The binder, a nanobody, covered a patch of an unannotated bacterial protein where helices met loops rich in aromatic and charged side chains. The structures and binding effects described here may be plausible, but all were computed and none was measured.

Target: MVFLNPQFSDAVKYVRKSAMQLSSKMRFSSAQLLAMFGTDLYLRNANHANAMAQRLYSGIKDIPGVSINGGPQANALFPILAPEVIERLQSQFKFYVWNHLTGQVRWMCSWDTTEQDVDMFVAAVTAECAR

Starting nanobody: QVQLQESGGGSVQAGGSLRLSCVASGSSISNYTVDWYRQAPGKQRELVAGISSSGRTLYGDFVKGRFTISRDNAKNTVYLQMDSLKPEDTAVYYCAAIRRFVVGVESEYWGHGTQVTVSS

Folding the sequences together gives this model.
């Protein structure tokens, strides 16, 4: 995939990832992704998803019990949590355990993630880590 | 539990308009993202439009400004206004209500579909 603008490149990466995850029945070629990425609306939605991931990062980075190396990779975070915290959070939310040996999880935001969604999740992480 | 019912499909000539409705019952969908998908015979299902709980929208590239998605939470309903219809828009149209948090899909409900037929 060839990109003319770094911000457009980040948006393309986000959409490829999101398209594969938004619907298991949707698949896009690289050419289709480039054609889809040419609108201001698309870029604003991608920027929103990345902004929500930044909001999530800012809310969790200083919580004792959350170990994270740097900010989001586009729309996703990969923090490390204790197994009992992961278990308690997974009783409330669905998310992927990226590395079971270290306790690394994947948390992702999307075009439709709201600030309230992020804030509620941050509150839950804070509460479970404080137990 | 959420049940979705599409309506508003039918036959129309090219250049015409239709308004699809997706009415939810059982529970409120005000916190759900609602998408419209379509599937023509022998083709893969494709995203037409989506609207988030906060009112953000997105559209498939083929829409090119011809369709508008909207929601009325008081009526627990999402609409797809389809203008300047083309024969290529002929398909069964489905709505889906998706609750996604900051991670995977928490819940997902689908309607049964409504047929849209556009003749040249």
């Amino acid at each position: 995939m060839v990109f003319l603008n770094p911000q457009f490149s980040d948006a393309v990466k986000y959409v490829r990832k999101s398209a594969m995850q938004l619907s298991s029945k949707m698949r896009f070629s690289s050419a289709q992704l480039l054609a889809m990425f040419g609108t201001d609306l698309y870029l604003r939605n991608a920027n929103h998803a990345n902004a929500m991931a930044q909001r999530l990062y800012s809310g969790i980075k200083d919580i004792p019990g959350v170990s994270i190396n740097g900010g989001p990779q586009a729309n996703a975070l990969f923090p490390i949590l204790a197994p009992e915290v992961i278990e308690r959070l997974q009783s409330q939310f669905k998310f992927y355990v990226w590395n079971h040996l270290t306790g690394q999880v994947r948390w992702m935001c999307s075009w439709d993630t709201t600030e309230q969604d992020v804030d509620m999740f941050v509150a839950a992480v804070t509460a479970e880590c404080a137990r | 539990q959420v049940q979705l019912q599409e309506s508003g499909g039918g036959s129309v000539q090219a250049g015409g308009s239709l308004r699809l409705s997706c009415v939810a019952s059982g529970s409120s969908i005000s916190n759900y993202t609602v998408d419209w998908y379509r599937q023509a015979p022998g083709k893969q299902r494709e995203l037409v439009a989506g609207i988030s709980s906060s009112g953000r929208t997105l559209y498939g590239d083929f829409v090119k400004g011809r369709f508008t998605i909207s929601r009325d939470n008081a009526k627990n309903t999402v609409y797809l206004q389809m203008d300047s219809l083309k024969p290529e828009d002929t398909a069964v149209y489905y709505c889906a209500a998706i609750r996604r948090f900051v991670v995977g899909v928490e819940s997902e409900y689908w309607g049964h579909g409504t047929q849209v037929t556009v003749s040249s």

Residues are numbered sequentially along each chain, without an antibody numbering scheme. In the starting model, the binder's Thr33 in CDR1, together with CDR2, lay against the target's Trp111 and Asp112, and CDR2 also reached the helix bearing Asn45 and His48. CDR3 ran from the target's Asp112 and Asp117, past Met120 and Phe121, to loop residues Phe93, Lys94 and Met108. Each trial altered the parent, meaning the best design up to that point, and every substitution refers to the binder.

Relative to the parent, p.Leu58Pro was predicted to make the interaction much weaker. This CDR2 leucine had rested against the target's Trp111, and the variant could not be placed reliably. Proline shortens the side chain's reach and constrains the backbone, and either may have disturbed the fit.

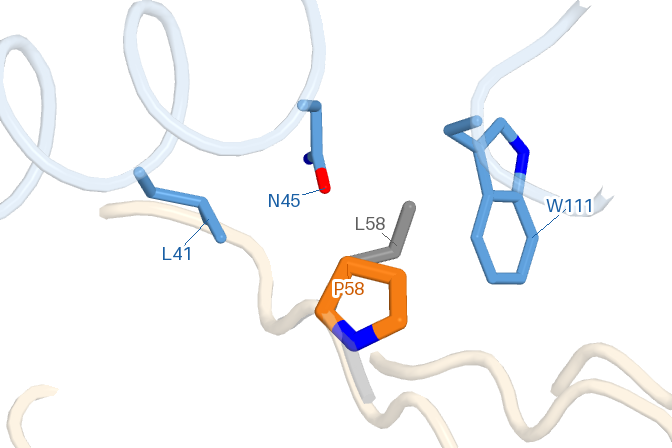
The p.Leu58Pro site near Leu41, Asn45 and Trp111, with the old side chain gray, the new one orange and target residues blue. The close-ups each come from a single predicted structure, whose polar contacts are dashed; only those that persist from model to model count as bonds in the text.

The p.Arg56Thr/p.Glu106Val variant seemed, by prediction, to bind far less strongly than the parent. In CDR2, Arg56 had hydrogen-bonded to the target's His48 and lain along Trp111. In CDR3, Glu106 had met the target's Phe93 and Lys94, bonding to the latter's backbone. Both became short, branched residues and no dependable complex emerged, so the blame could not be divided.

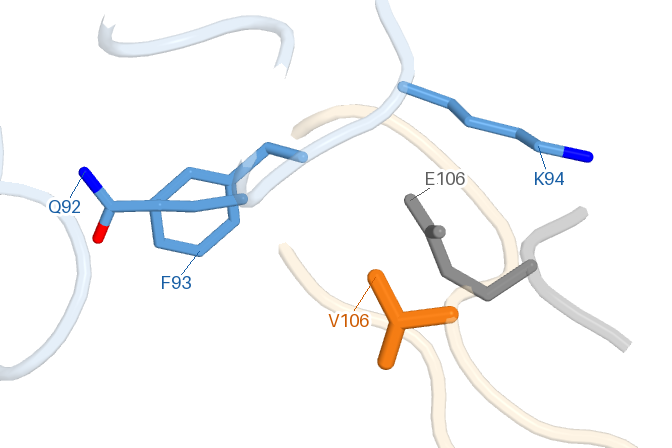
The p.Glu106Val site beside the target's Gln92, Phe93 and Lys94.

Swapped into the parent, p.Leu58Phe impaired predicted binding. The ring kept leucine's contact with the target's Trp111 and added Tyr42, but the binder shifted and its Glu106 stopped packing against the target's Lys94. The extra aromatic contact apparently did not repay that displacement.

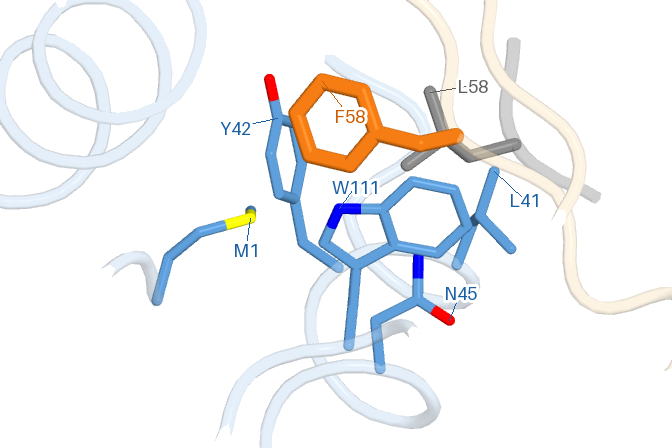
The p.Leu58Phe site with the target's Leu41, Tyr42, Asn45 and Trp111.

The pair p.Thr57Leu/p.Arg100Met likely made the nanobody a looser binder in the model. Position 57 in CDR2 kept its hydrogen bond to the target's Asn45, which used the binder's backbone. In CDR3, Arg100's salt bridge to the target's Asp112 gave way to a neutral methionine grazing Arg27 and Asp117. The binder moved, losing its bonds from Val103 to the target's Met108 and from Glu106 to Lys94. The missing charge was a plausible cause, though not an isolated one.

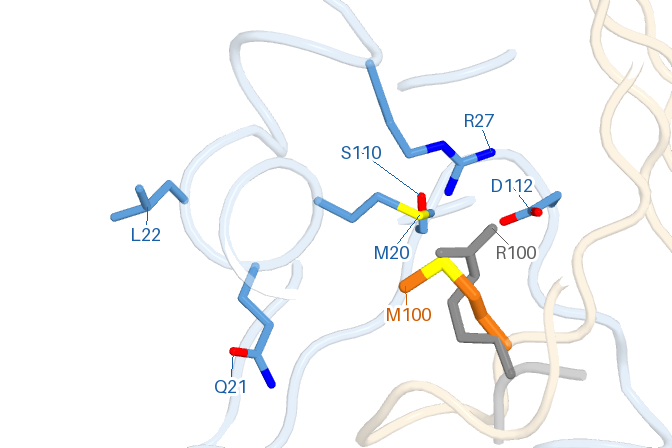
The p.Arg100Met site near the target's Arg27, Ser110 and Asp112.

Compared with the parent, p.Gly50Lys greatly weakened the computed interaction. Gly50 in CDR2 had only brushed the target's Trp111, and with lysine there the binding geometry became uncertain. A long, charged side chain probably found no room where glycine had left space for the target's ring.

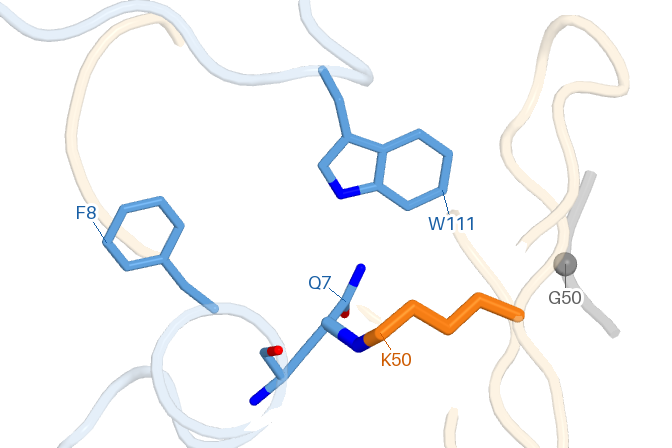
The p.Gly50Lys site with the target's Gln7, Phe8 and Trp111.

It appeared from the modelling that p.Ser52Thr bound much less strongly than the parent. Ser52 in CDR2 had nestled against the target's Trp111 and Asp112, whereas the threonine variant had no credible placement. Threonine keeps the hydroxyl and adds only a methyl group, which suggested a very tight space.

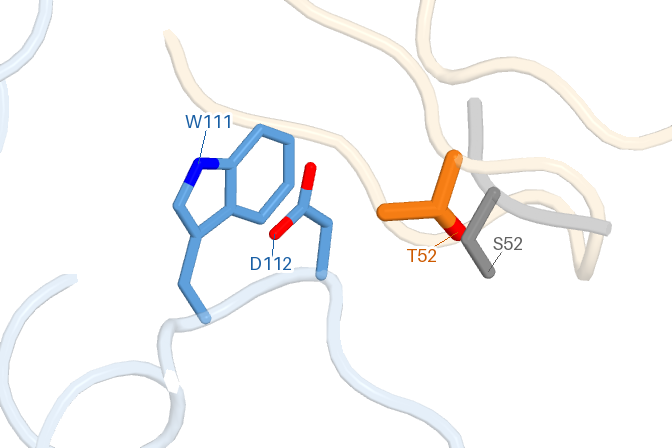
The p.Ser52Thr site against the target's Trp111 and Asp112.

Introduced into the parent, p.Arg56Glu severely impaired predicted binding. Arginine's contacts with the target's His48 and Trp111 were replaced by nothing that could be trusted. Glutamate is shorter, oppositely charged and normally only accepts hydrogen bonds, so it probably could neither serve the histidine in the same way nor lie favorably over the tryptophan.

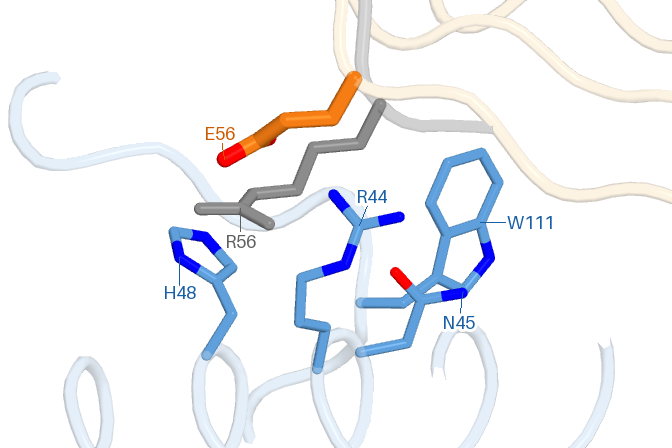
The p.Arg56Glu site among the target's Arg44, Asn45, His48 and Trp111.

With p.Arg100Tyr, the nanobody was expected to be a far looser binder than the parent. No clear arrangement was found for the complex. Tyrosine cannot form arginine's salt bridge to the target's Asp112, and this lone substitution strengthened the case for a positive charge here.

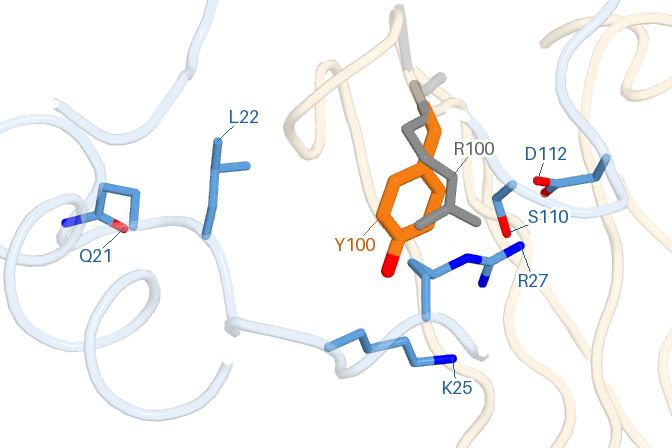
The p.Arg100Tyr site near the target's Lys25, Arg27 and Asp112.

Relative to the parent, p.Val105Pro made the predicted interaction stronger. Val105 in CDR3 had merely skimmed the target's Lys94, and proline made no lasting contact, so the benefit was probably indirect, perhaps from a stiffer loop. The binder repositioned, forming backbone hydrogen bonds from Phe101 to the target's Lys94 and from Val103 to Gln92. It gave up Val102's contact with the target's Phe121 and the bonds from Val103 to Met108 and from Glu106 to Lys94. This variant became the parent.

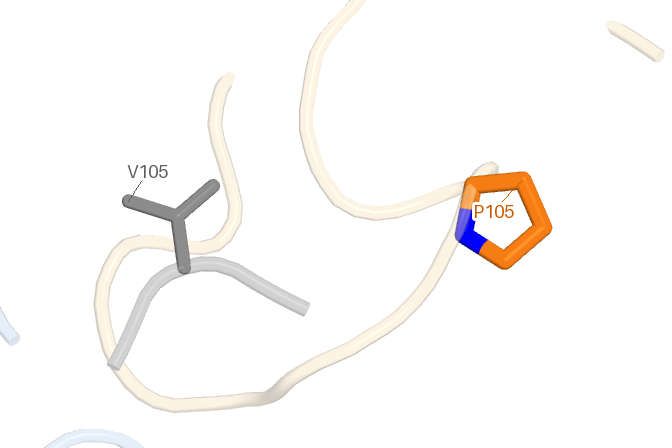
The p.Val105Pro site, with the old binder laid onto the new pose and no target residue close enough to draw.

The p.Ile51Pro/p.Arg56Tyr variant seemed in the calculations to bind far less strongly than this parent. Ile51 in CDR2 had scarcely met the target's Trp111, while Arg56 had engaged both it and His48. The variant could not be positioned with confidence. Proline may have distorted the strand, or tyrosine may have been a poor stand-in for arginine.

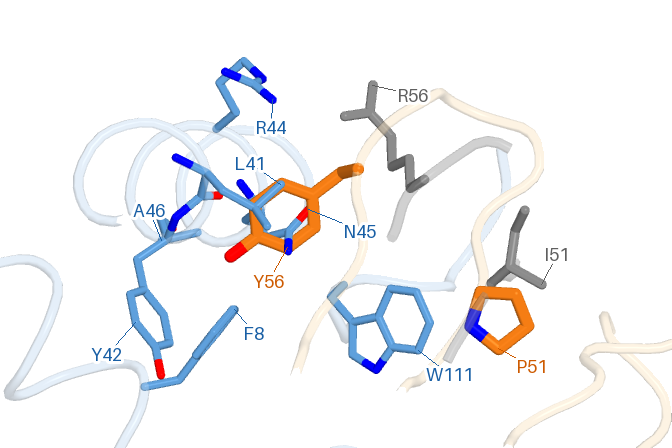
The p.Ile51Pro/p.Arg56Tyr variant laid onto the parent's pose, near the target's Leu41, Asn45 and Trp111.

Placed in the parent, p.Gly50Thr sharply reduced modelled binding. Glycine's glancing contact with the target's Trp111 again gave way to an unresolved complex. Since a small neutral residue fared as badly as lysine, the likely problem was a lack of room, or a backbone that needed glycine.

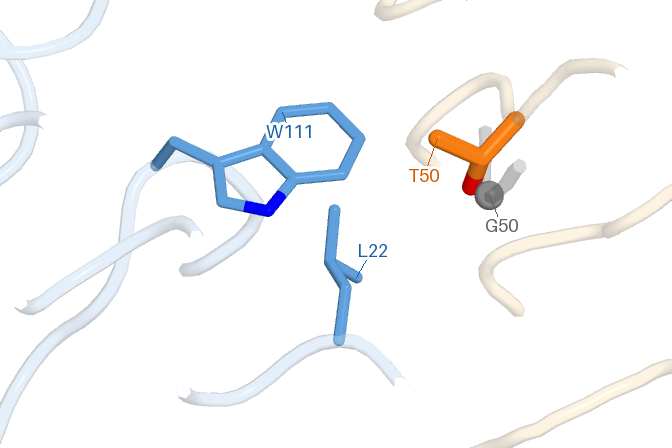
The p.Gly50Thr site with the target's Leu22 and Trp111.

Together, p.Arg56Phe/p.Ser107Pro likely made a much looser binder, according to the prediction. Phenylalanine could not reproduce Arg56's hydrogen bond to the target's His48, and proline may have constrained CDR3 where Ser107 had lightly touched the target's Lys94. With no trustworthy model of the complex, these effects remained inseparable.

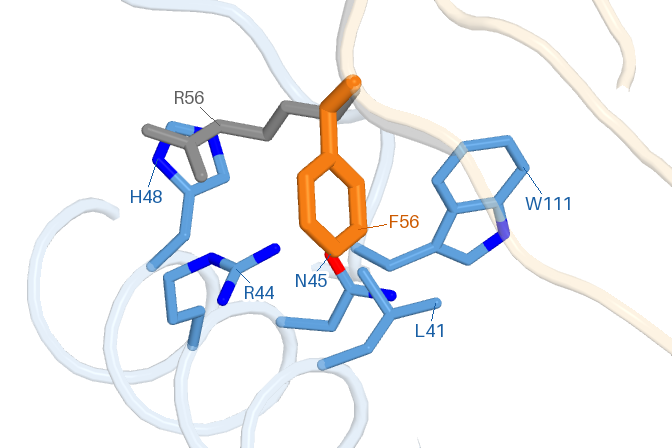
The p.Arg56Phe site laid onto the parent's pose, near the target's Asn45, His48 and Trp111.

Against the parent, p.Arg56Lys made the computed interaction weaker. Lysine still lay against the target's His48 and Trp111 but lacked the hydrogen bond. Elsewhere, the binder's Ser52 lost the target's Trp111, and Phe101 lost Phe121. A long, positive side chain thus seemed to preserve the placement, with arginine's flat guanidinium group supplying something more.

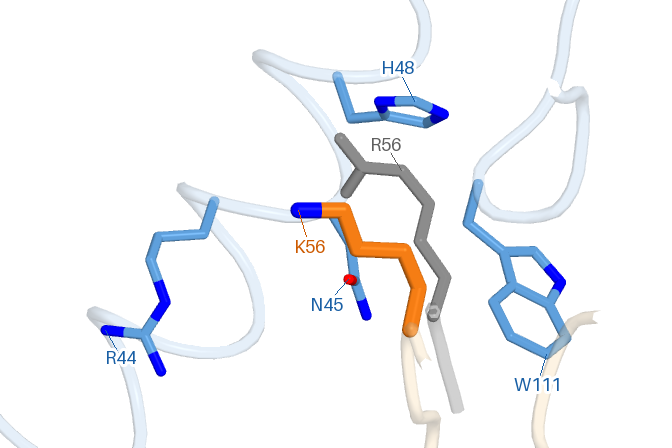
The p.Arg56Lys site among the target's Arg44, Asn45, His48 and Trp111.

It seemed that p.Tyr59Thr/p.Arg99Thr would bind much less strongly than the parent, as modelled. Tyr59 in CDR2 had leaned on the target's Leu41. Arg99 in CDR3, originally salt-bridged to the target's Asp117, had only faint contact with it and Met120 in this parent. The variant's position was uncertain, and either shortened side chain could have been responsible.

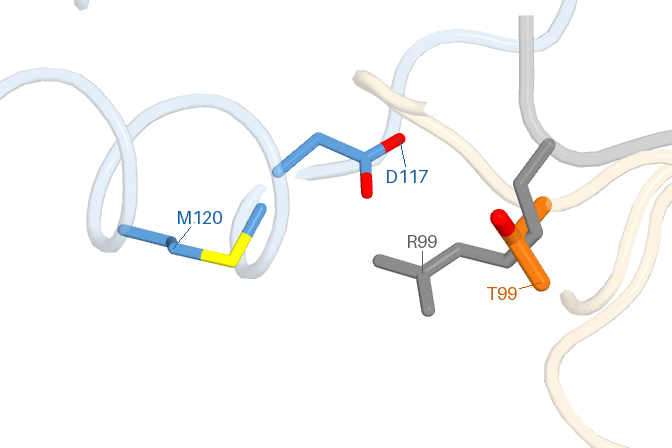
The p.Arg99Thr site laid onto the parent's pose, beside the target's Asp117 and Met120.

Swapped into the parent, p.Arg100Trp/p.Ser107Thr impaired predicted binding. Tryptophan offered the target's Asp112 a hydrogen bond in place of a salt bridge, Thr107 grazed the target's Lys94 as serine had, and the binder shifted. A neutral donor appeared to replace arginine only partly, although the threonine's share was unknown.

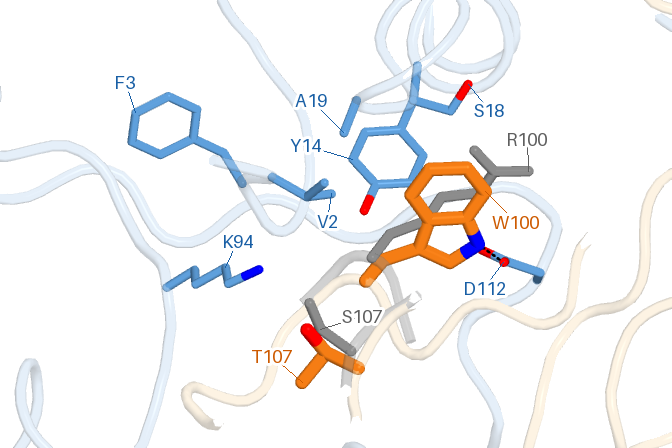
The p.Arg100Trp/p.Ser107Thr sites, with the old binder laid onto the new pose, and target residues including Lys94 and Asp112.

In the model, p.Phe101Val made the nanobody a far looser binder. This CDR3 phenylalanine had touched the target's Phe93, Asp117, Met120 and Phe121, and shared a backbone bond with Lys94. Valine retained only Phe93 and Met120, and as the binder moved, its Val103 lost the target's Gln92 and Phe93. The large ring had probably anchored the loop in this mostly hydrophobic patch.

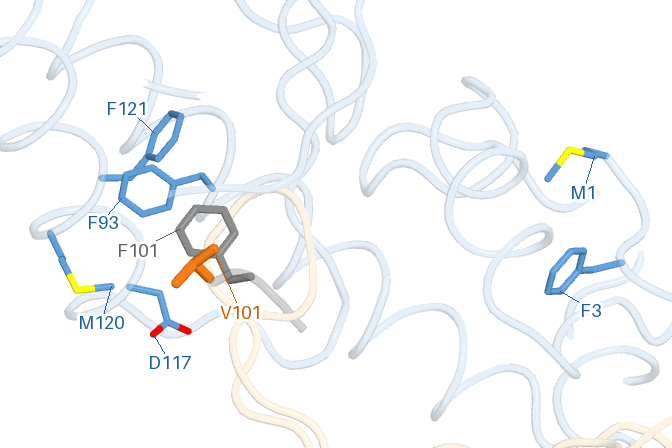
The p.Phe101Val site with the target's Phe93, Asp117, Met120 and Phe121.

Relative to the parent, p.Leu58Arg/p.Val103Asp strengthened the predicted interaction. Arg58 lay against the target's Trp111, as leucine had. Val103 had run along the target's Ser91 to Lys94, but in a shifted pose Asp103 met Phe95, formed a salt bridge with Arg106, and hydrogen-bonded to the backbones of Tyr96 and Met108. The binder's Val102 gained the target's Phe95, Trp107 and Phe121, while Phe101 gave up Phe121 and its backbone bond to Lys94. The polar network suggested that aspartate mattered most, but neither substitution was tried alone. Both were carried into the new parent.

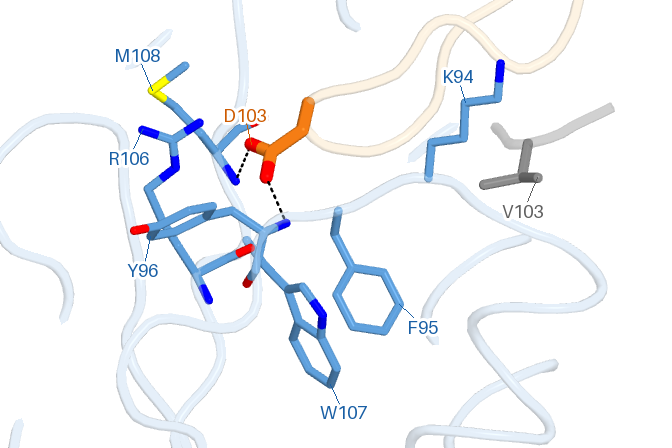
The p.Val103Asp site, with the old binder laid onto the new pose, near the target's Phe95, Tyr96, Arg106 and Met108.

The p.Ser52Met/p.Val102Tyr variant appeared, by prediction, to bind far less strongly than that parent. Ser52 had fitted against the target's Trp111 and Asp112, and Val102 among its Phe95, Trp107 and Phe121. Both grew larger, and no reliable complex was obtained. Crowding was a likely cause, and the earlier threonine result suggested that position 52 alone could account for it.

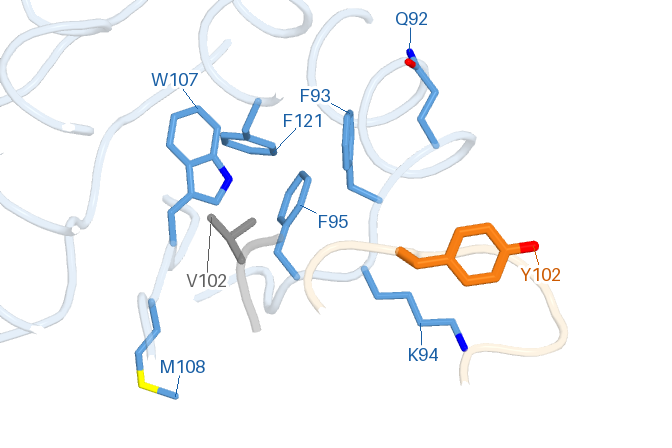
The p.Val102Tyr site laid onto the parent's pose, near the target's Phe95, Trp107 and Phe121.

The best design overall was p.Leu58Arg/p.Val103Asp/p.Val105Pro, with a confidently modelled interface and much stronger predicted binding than the starting nanobody.

Final nanobody: QVQLQESGGGSVQAGGSLRLSCVASGSSISNYTVDWYRQAPGKQRELVAGISSSGRTRYGDFVKGRFTISRDNAKNTVYLQMDSLKPEDTAVYYCAAIRRFVDGPESEYWGHGTQVTVSS

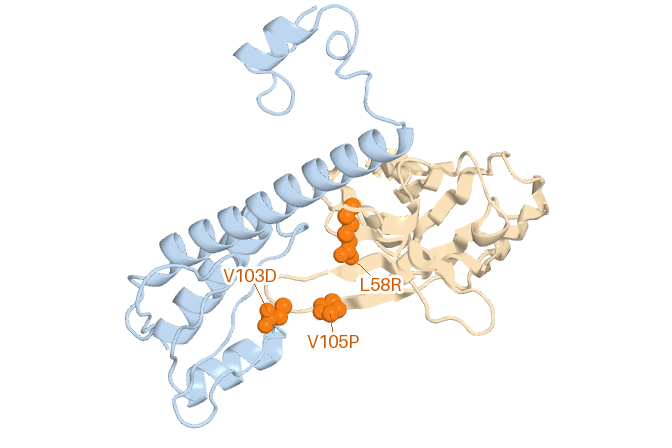
The whole final complex, with the target pale blue, the binder pale orange and the substituted side chains as orange spheres.

Around the target's Trp111, the predictions favored a close fit, with glycine at binder position 50, serine at 52, and leucine or arginine at 58, alongside the untested Thr33. They favored arginine at 56 for the target's His48 and Trp111, and at 100 for its Asp112. In CDR3, they favored a large ring at 101 against the target's Phe93 and Met120, and proline at 105. The best model also placed a compact valine at 102 among the target's aromatics and an aspartate at 103 facing its Arg106 and nearby backbone, though neither was assessed alone. The predictions argued against enlarging positions 50 or 52, replacing Arg56 or Arg100, shrinking Phe101, and putting proline or phenylalanine at 58.